Target, a tail terminator protein from Alphaproteobacteria (possibly one domain of it): MPSTRERVLQAVADLLKTALPQAAHSRNEVKPQIIPAGGFVNVDDGDPGEPEVTLNPTTYIFSHEIPVEVAANGTRSLSAEARLDAMLQAIGTAVAADRTLGGLCDYLLVSAATTEPLTAEGAPVSRAALIGITAVYGTPDPLN
Starting binder, a minibinder of 76 residues: SYVDVRIYNQHGNVFFLIVEFEDDSGFKINFRAPAEYEKGRVEKIQFPEEVKNLPDEILEEIEKAIVKKVDEYLNQ

In silico complex, binder last:
């Protein structure tokens, strides 16, 4: 059985796949030079950070920062900015609808996005965003 | 009955709590719950699944203790 940390990461990735089924989804990858037509989403393992420790029973509570990269192309009818914004809104809506990952974590938080243009000769204009998803969860063991 | 509420963390408008409940029969439960604070009050509490099935009287007592603790914390 995977650790709580890994189960949380997999559940976040699955939440994003469900929210953005047309996008290409990856884990711990770099963005491709050519963004797929349906968009691109990558979930990094990120950093669990230093836990809060409580007693009776001993519990390690992590605020685990999970970087998520999102990218979109423009089309003739819809700009890269608009398509990227729609992807970010879908992510925000998906998180708001399932703050606990079905009880796997205590709470999911999302950060504000930072965005940048991506330009390649002969390709549609594209944009990428970096967001953070923080998952708060407790374990009896920091490596389980 | 007895309810203890501790705030162990806060992210924005969300307070992260440890809650302990014990009644006169000796029933005890200890759990974590985030409380969302909006519009000047606690608006939603994310109870664990095992807590959601408790009698309404117990849940209401816990909710009152959480609201009181968050309000006291914010008035300091």
């Amino acid at each position: 059985m995977p650790s709580t940390r890994e189960r949380v990461l997999q559940a976040v990735a699955d939440l994003l796949k469900t929210a953005l089924p047309q996008a290409a989804h990856s884990r711990n990858e770099v963005k491709p030079q050519i963004i797929p037509a349906g968009g691109f989403v990558n979930v990094d393992d990120g950093d669990p950070g230093e836990p809060e420790v409580t007693l009776n029973p001993t519990t390690y509570i992590f605020s685990h920062e999970i970087p998520v990269e999102v990218a979109a192309n423009g089309t003739r009818s819809l700009s890269a900015e608009a398509r990227l914004d729609a992807m970010l809104q879908a992510i925000g809506t998906a998180v708001a609808a399932d703050r606990t990952l079905g009880g796997l974590c205590d709470y999911l938080l999302v950060s504000a996005a930072t965005t940048e243009p991506l330009t390649a000769e002969g390709a549609p204009v594209s944009r990428a965003a970096l967001i953070g998803i923080t998952a708060v969860y407790g374990t009896p063991d920091p490596l389980n | 009955s007895y309810v203890d509420v501790r705030i162990y963390n806060q992210h924005g408008n969300v307070f992260f709590l440890i809650v302990e409940f014990e009644d006169d029969s000796g029933f005890k439960i200890n759990f974590r719950a985030p409380a969302e604070y909006e519009k000047g009050r606690v608006e939603k509490i994310q109870f664990p699944e095992e807590v959601k099935n408790l009698p309404d009287e117990i849940l209401e007592e816990i909710e009152k203790a959480i609201v009181k603790k968050v309000d006291e914390y914010l008035n300091q």

The site is on the target's strands, around I61, S63, D106, Y107, L109 and V136, with R99 and T100 on a nearby loop. It mixes greasy patches, aromatic Y107, acidic D106 and basic R99.

Our first baseline met it mostly with strands. On strand 1, the binder's Y8 packed on target I61, while H11 hydrogen-bonded to S63 and packed on L109. On strand 2, V14 and F16 covered Y107, F16 also reached V136, and I18 sat on T54. On strand 3, R32 packed on I61 and paired its charge with D106, P34 touched D106 and Y107, and E36 hydrogen-bonded to Y107. From strand 4, Q46 lay against T100 and Y107.

Nothing here was measured in the laboratory: structures and binding effects alike are computational predictions.

## Candidate 1: F16A/R32D

Two core contacts changed at once. The binder's F16 had packed on target Y107 and V136, and R32 had held D106 through a salt bridge. Predicted affinity fell sharply, so the baseline stayed. The model gave no reliable placement for either new side chain. A likely reason is charge: D32 would put an acid near the acidic D106, while A16 gives up most of a large aromatic surface.

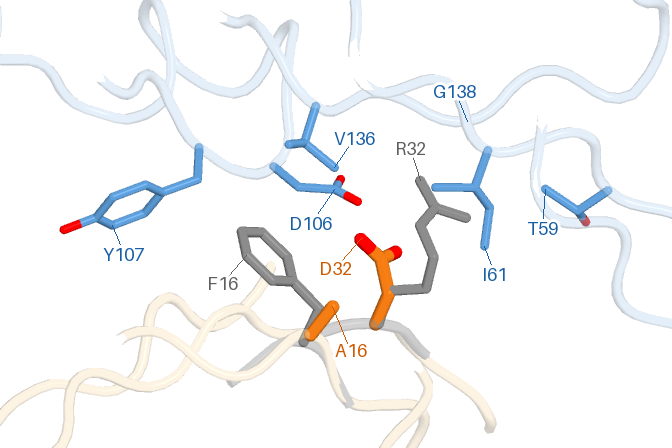
Close-up of F16A and R32D laid onto the earlier design's pose, with the old side chains in gray, the new ones in orange and target residues including I61, D106, Y107 and V136 in blue. Only one of the repeated predictions is pictured each time, with dashes for its possible hydrogen bonds; only those that persist from model to model count as bonds in the text.

## Candidate 2: V14Y/R32N

Here the binder's V14, which packed on target Y107, became a larger aromatic, and R32 became a neutral amide. This candidate strongly underperformed the baseline in silico, and was dropped. Its contacts could not be read with confidence. N32 cannot form the salt bridge to D106, which probably contributed; the share due to Y14 is unknown.

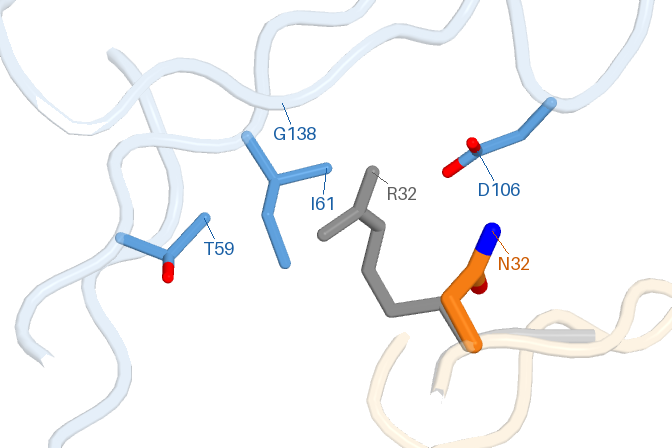
Close-up of R32N laid onto the earlier design's pose, with target residues T59, I61, D106 and G138.

## Candidate 3: Y8L/N9Y/R32H

Three mutations came together. The binder's Y8 had packed on target I61, N9 had only grazed S63, and R32 had bridged to D106. The combination was computed to be highly unfavorable, leaving the baseline in place. The binder also shifted its pose: L8 now met E52, Y9 met V136, and H32 kept I61 and hydrogen-bonded to D106. Histidine is shorter than arginine and often uncharged, so it may be a weaker partner for D106, but the shift blurs any single cause.

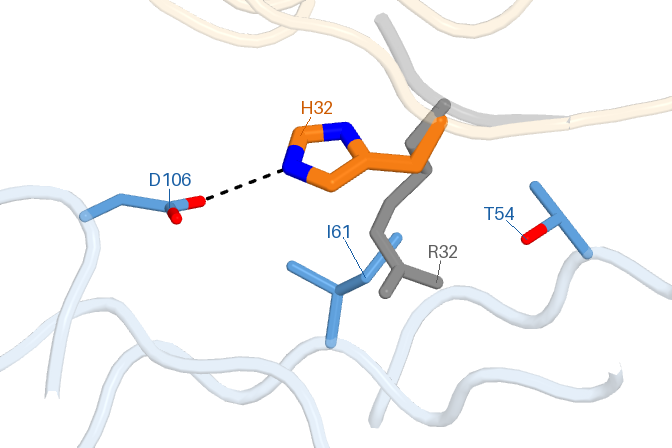
Close-up of R32H, with the old binder laid onto the new pose and target residues T54, I61 and D106.

## Candidate 4: Y8H/N30S/P34Q

The binder's Y8 packed on target I61 and P34 on D106 and Y107, whereas N30 had no steady contact. Together, these mutations were expected to reduce affinity by a wide margin, and the baseline held. No dependable new contacts emerged. One plausible factor is that H8 and Q34 are more polar than the residues they replaced, at spots that had relied on packing.

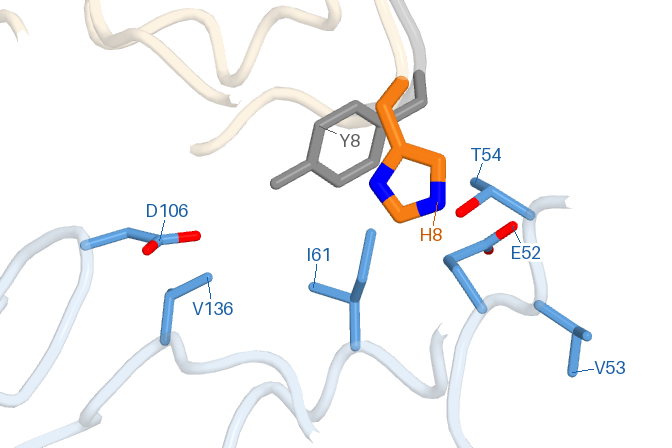
Close-up of Y8H laid onto the earlier design's pose, with target residues including E52, I61, D106 and V136.

## Candidate 5: F16M/N30K/E36L

This time F16 kept a greasy character but lost its ring, N30 gained a charge, and E36, which had hydrogen-bonded to target Y107, became leucine. Predicted affinity was much lower; the baseline survived. M16 still touched V136 but no longer Y107. L36 packed on Y107 without the hydrogen bond, and K30 gained one to the backbone of L55. The new bond evidently did not compensate, perhaps because Y107 had lost both an aromatic and a polar partner.

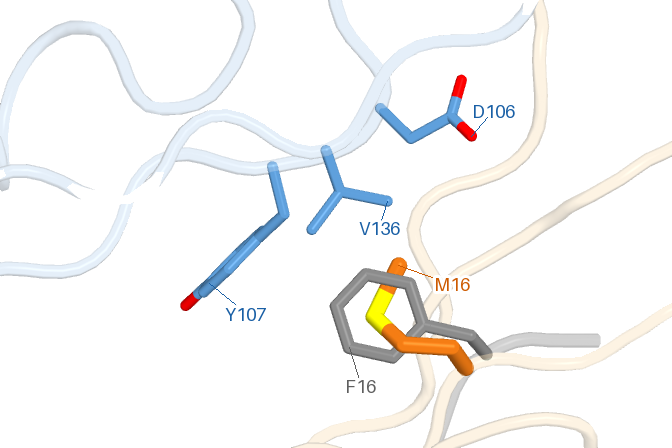
Close-up of F16M, with target residues D106, Y107 and V136.

## Candidate 6: H11F/Q46K/E50V

The binder's H11 had hydrogen-bonded to target S63 and packed on L109. Q46 had packed on T100 and Y107, and E50 had no steady contact. The trio underperformed in silico, so we kept the baseline. F11 packed on S63 and L109 but lost the hydrogen bond. K46 moved against R99 while still touching Y107, and two positive charges side by side are a likely penalty.

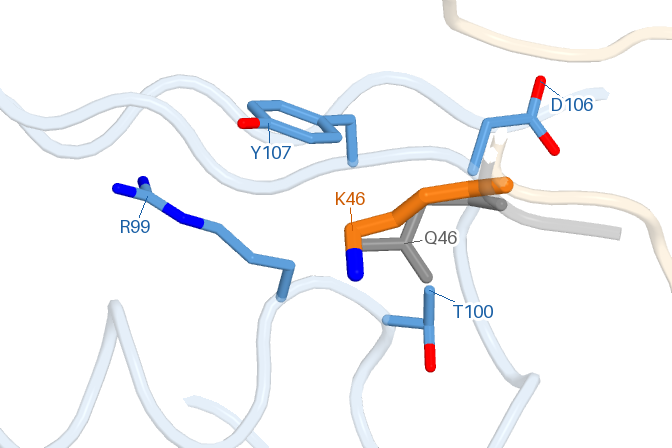
Close-up of Q46K, with target residues R99, T100, D106 and Y107.

## Candidate 7: F16I/I18S

Both mutations fell on strand 2: F16 packed on target Y107 and V136, I18 on T54. Predicted affinity dropped steeply, and the baseline did not move. The new contacts were too uncertain to interpret. Losing the aromatic ring at 16 and greasy bulk at 18 would be a reasonable explanation, though the two effects cannot be separated.

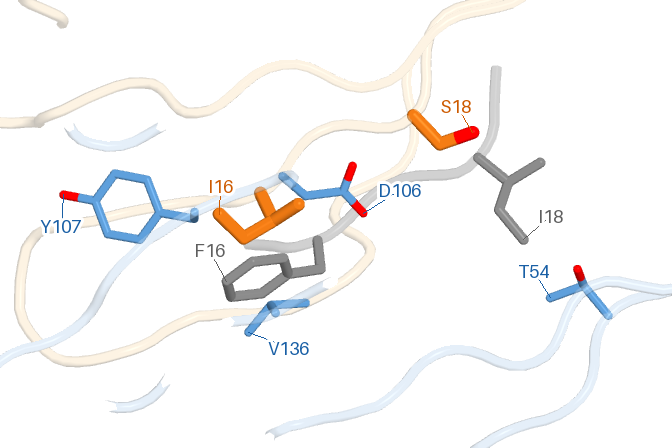
Close-up of F16I and I18S, with target residues T54, D106, Y107 and V136.

## Candidate 8: H11M/P34A/K68E

H11 had touched target S63 and L109, P34 had touched D106 and Y107, and K68 sat on a helix without steady target contact. Predicted affinity rose, and this candidate became the new baseline. M11 packed on L109 and V136, while A34 kept only Y107. Elsewhere, R32 added packing on D106 and Q46 reached R99. Flexible, greasy methionine probably suits the L109 and V136 patch, but the gain belongs to the set.

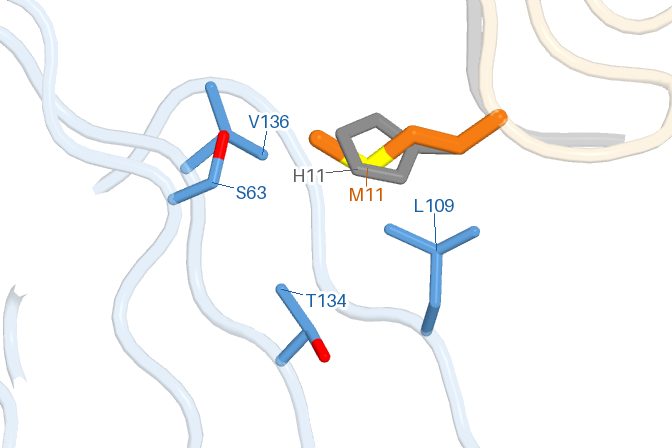
Close-up of H11M, with target residues S63, L109, T134 and V136.

## Candidate 9: Y8K/R32F/E36T

From the new baseline, three contact residues changed: Y8 on target I61, R32 on I61 and D106, and E36 on Y107. The result was computed to be very unfavorable, so the baseline remained. The interface could not be modelled confidently. F32 has no charge to offer D106, and K8 places a charge where an aromatic had met greasy I61; either could have hurt.

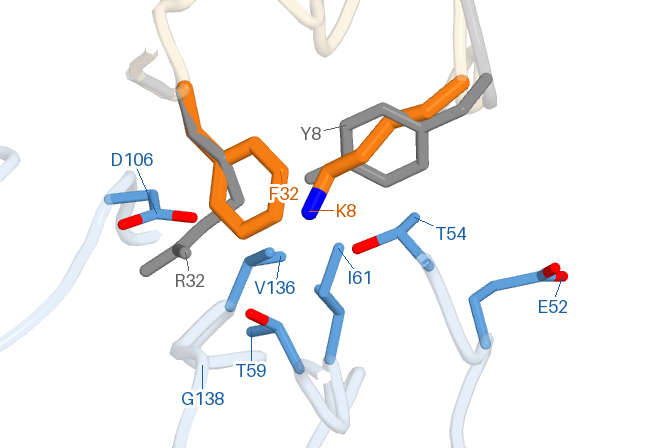
Close-up of Y8K and R32F laid onto the earlier design's pose, with target residues including E52, I61, D106 and V136.

## Candidate 10: I18V/R32Y/E36D

I18 had packed on target T54, R32 had bridged to D106, and E36 had hydrogen-bonded to Y107. Two of these mutations look conservative, yet predicted affinity was lower, and the baseline carried on. The pose changed. V18 lost steady contact, Y32 landed on the target's K31 and L118, and D36 came close to the target's D44, an unfavorable pairing of like charges. Loss of the R32 salt bridge may have helped unseat the binder.

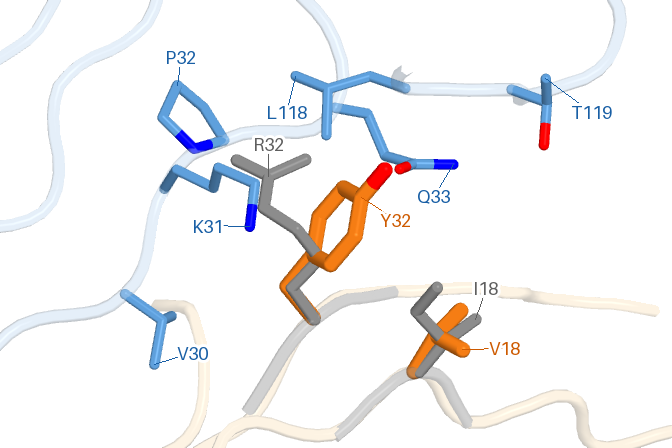
Close-up of I18V and R32Y, with the old binder laid onto the new pose and target residues including K31, P32, L118 and T119.

## Candidate 11: Y8E/V14F/R32G

The binder's Y8 packed on target I61, V14 on Y107, and R32 on I61 and D106. Swapping all three was expected to reduce affinity severely, and the baseline was retained. No trustworthy contacts could be assigned. G32 has no side chain with which to answer D106, which is the simplest likely cause, though not an isolated one.

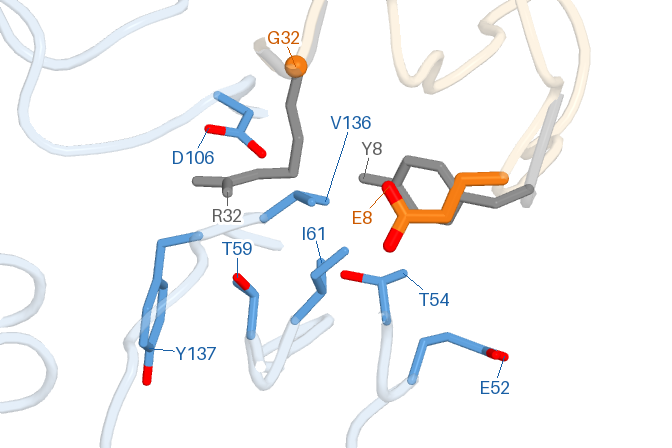
Close-up of Y8E and R32G laid onto the earlier design's pose, with target residues including E52, I61, D106 and V136.

## Candidate 12: V14N/F16G

Two neighbors on strand 2 changed, both of which had packed on target Y107, with F16 also on V136. The pair fell far short of the baseline in predicted affinity and was set aside. Their new positions were not resolved with confidence. Polar N14 and bare G16 would remove much of the greasy surface facing Y107, a probable reason for the loss.

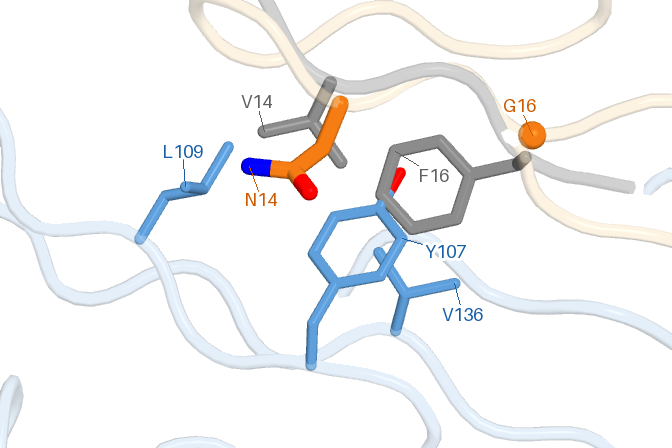
Close-up of V14N and F16G, with target residues Y107, L109 and V136.

## Candidate 13: M11L/F16L/A34V

All three mutations stayed greasy. M11 had packed on target L109 and V136, F16 on Y107 and V136, and A34 on Y107. Even so, the candidate underperformed in silico, and the baseline stood. L11 kept only L109 and L16 only V136. V34 touched D106 and Y107, and Y8 added E52, but Q46 lost R99. Greasiness alone apparently did not replace the ring at F16.

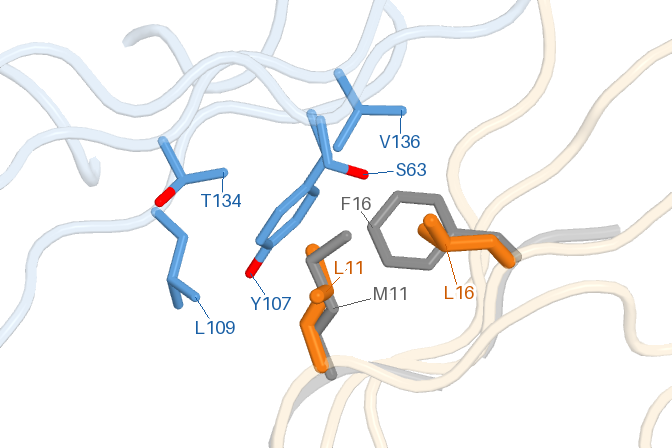
Close-up of M11L and F16L, with target residues including S63, Y107, L109 and V136.

## Candidate 14: N9D/I18T/E36S

N9 had barely met target S63, I18 packed on T54, and E36 hydrogen-bonded to Y107. Predicted affinity was far lower, with the baseline again unchanged. The modelled contacts were not reliable. S36 is shorter than glutamate and uncharged, and T18 is more polar than isoleucine, so weaker contacts at both places are plausible.

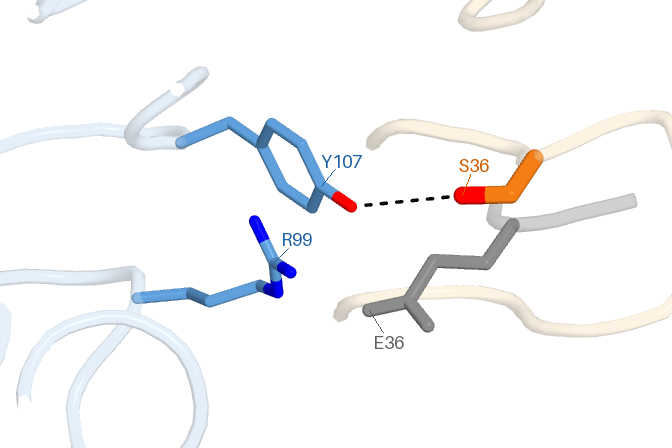
Close-up of E36S, with target residues R99 and Y107.

## Candidate 15: N9K/Q46F

N9 still made little of target S63, while Q46 packed on R99, T100 and Y107. This pair outperformed the baseline in silico and replaced it. K9 hydrogen-bonded to S63, and F46 kept all three of its predecessor's partners. Y8 added E52, and E36 formed a salt bridge with R99, although M11 let go of V136. An aromatic at 46 likely offers more packing surface to Y107, but K9 may share the credit.

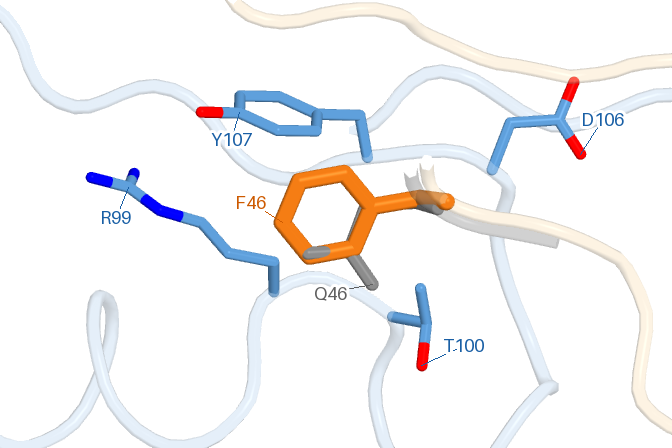
Close-up of Q46F, with target residues R99, T100, D106 and Y107.

## Candidate 16: G12Q/D23S

Neither the loop residue G12 nor the strand residue D23 had a steady target contact. The combined change was computed to be favorable, and it became the baseline. Q12 packed on target L109 and hydrogen-bonded to the backbone of V110. S23 still touched nothing steadily, while F16 picked up L109. The plausible gain is a side chain where glycine had none.

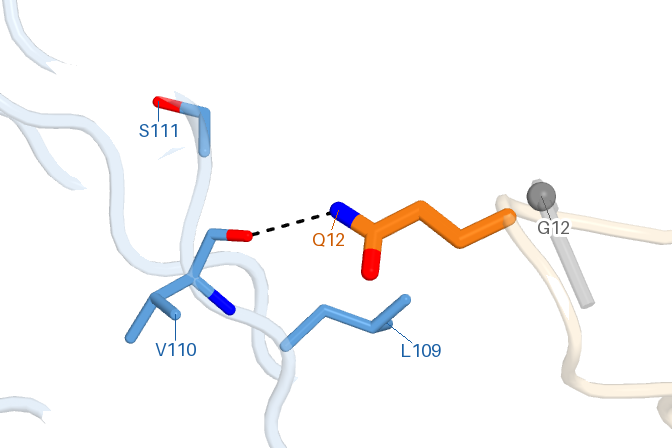
Close-up of G12Q, with target residues L109, V110 and S111.

## Candidate 17: K44R/K69E

K44, on strand 4, and K69, on a helix, both lacked steady target contacts. Predicted affinity was essentially unchanged, so the baseline was not replaced. R44 only grazed target A96, and E69 made no steady contact. With so little altered at the interface, a flat result is unsurprising.

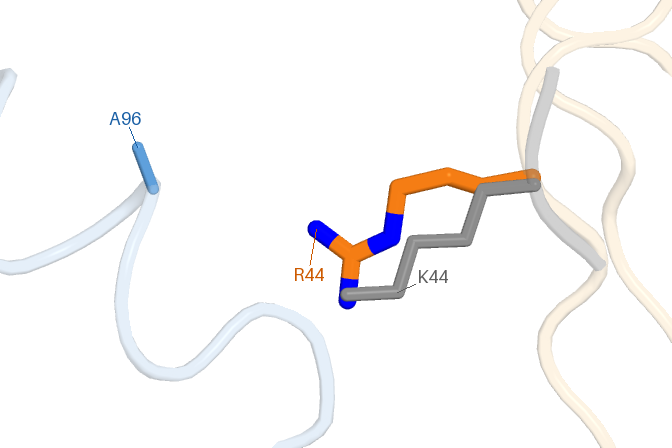
Close-up of K44R, with target residue A96.

## Candidate 18: Q12H/A34N

Q12 had packed on target L109 and bonded to the backbone of V110; A34 had packed on Y107. Changing both was expected to reduce affinity greatly, and the baseline prevailed. H12 kept L109 but lost the hydrogen bond. N34 gained one to the backbone of D106, yet its packing moved from Y107 to D106. F16 also lost L109, and R32 its packing on D106. Polar N34 may suit the spot beside Y107 poorly, but the contacts do not fully explain so large a drop.

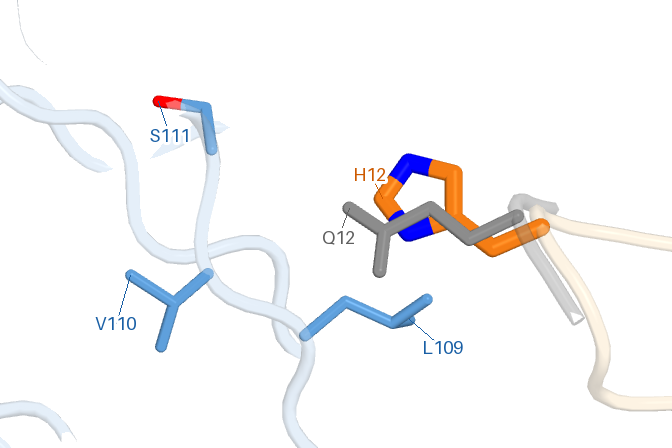
Close-up of Q12H, with target residues L109, V110 and S111.

## Candidate 19: Y8W/R32A

Y8 had packed on target E52 and I61, and R32 had packed on I61 and D106 with its salt bridge. Predicted affinity came out lower, and the baseline was kept. W8 spread over E52, I61, S63 and V136, and the binder's R6 formed a salt bridge with E52. A32, however, kept only I61. The added contacts evidently did not make up for the loss, most simply that of the charge pair with D106.

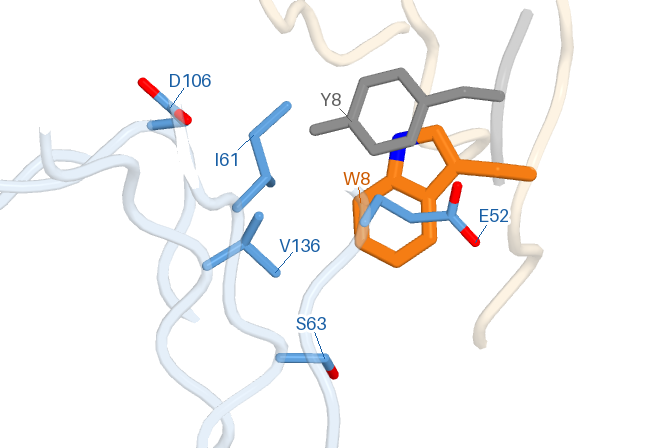
Close-up of Y8W, with target residues E52, I61, S63, D106 and V136.

## Where the design ended

The best design overall was the baseline set by G12Q/D23S, which also carried H11M/P34A/K68E and N9K/Q46F. Its predicted affinity was far higher than that of the starting binder.

Final binder: SYVDVRIYKQMQNVFFLIVEFESDSGFKINFRAAAEYEKGRVEKIFFPEEVKNLPDEILEEIEKAIVEKVDEYLNQ

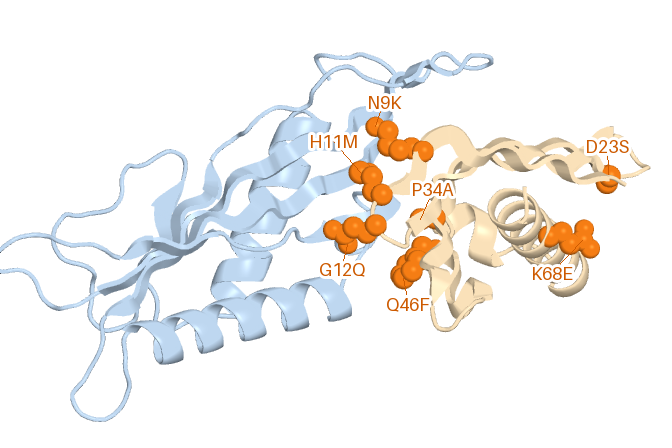
The whole final complex, with the target in pale blue, the binder in pale orange and the side chains that differ from the start as orange spheres.

## What this target wants from a binder

The predictions favor a long, positively charged arginine at 32, facing target D106. All seven replacements lowered predicted affinity, including a histidine that still hydrogen-bonded to D106. They favor phenylalanine at 16, against Y107 and V136: alanine, glycine, methionine, isoleucine and leucine all came with losses. Tyrosine at 8, valine at 14, isoleucine at 18 and glutamate at 36 also went unbeaten. Every one of these tests included other mutations, so no position's own share is known.

The improvements came at the edges of that core: methionine at 11 near L109, lysine at 9 for S63, phenylalanine at 46 by R99, T100 and Y107, and glutamine at 12 for L109 and the backbone of V110. Position 34 seems to want something small and greasy; alanine arrived in a winning set, while glutamine, asparagine and valine came in losing ones.

What the predictions advise avoiding is an acid or a neutral residue opposite D106, a positive charge at 46 beside R99, and polar or stripped-down side chains on the greasy strand 2 face. Mutations away from the interface offered no clear benefit of their own.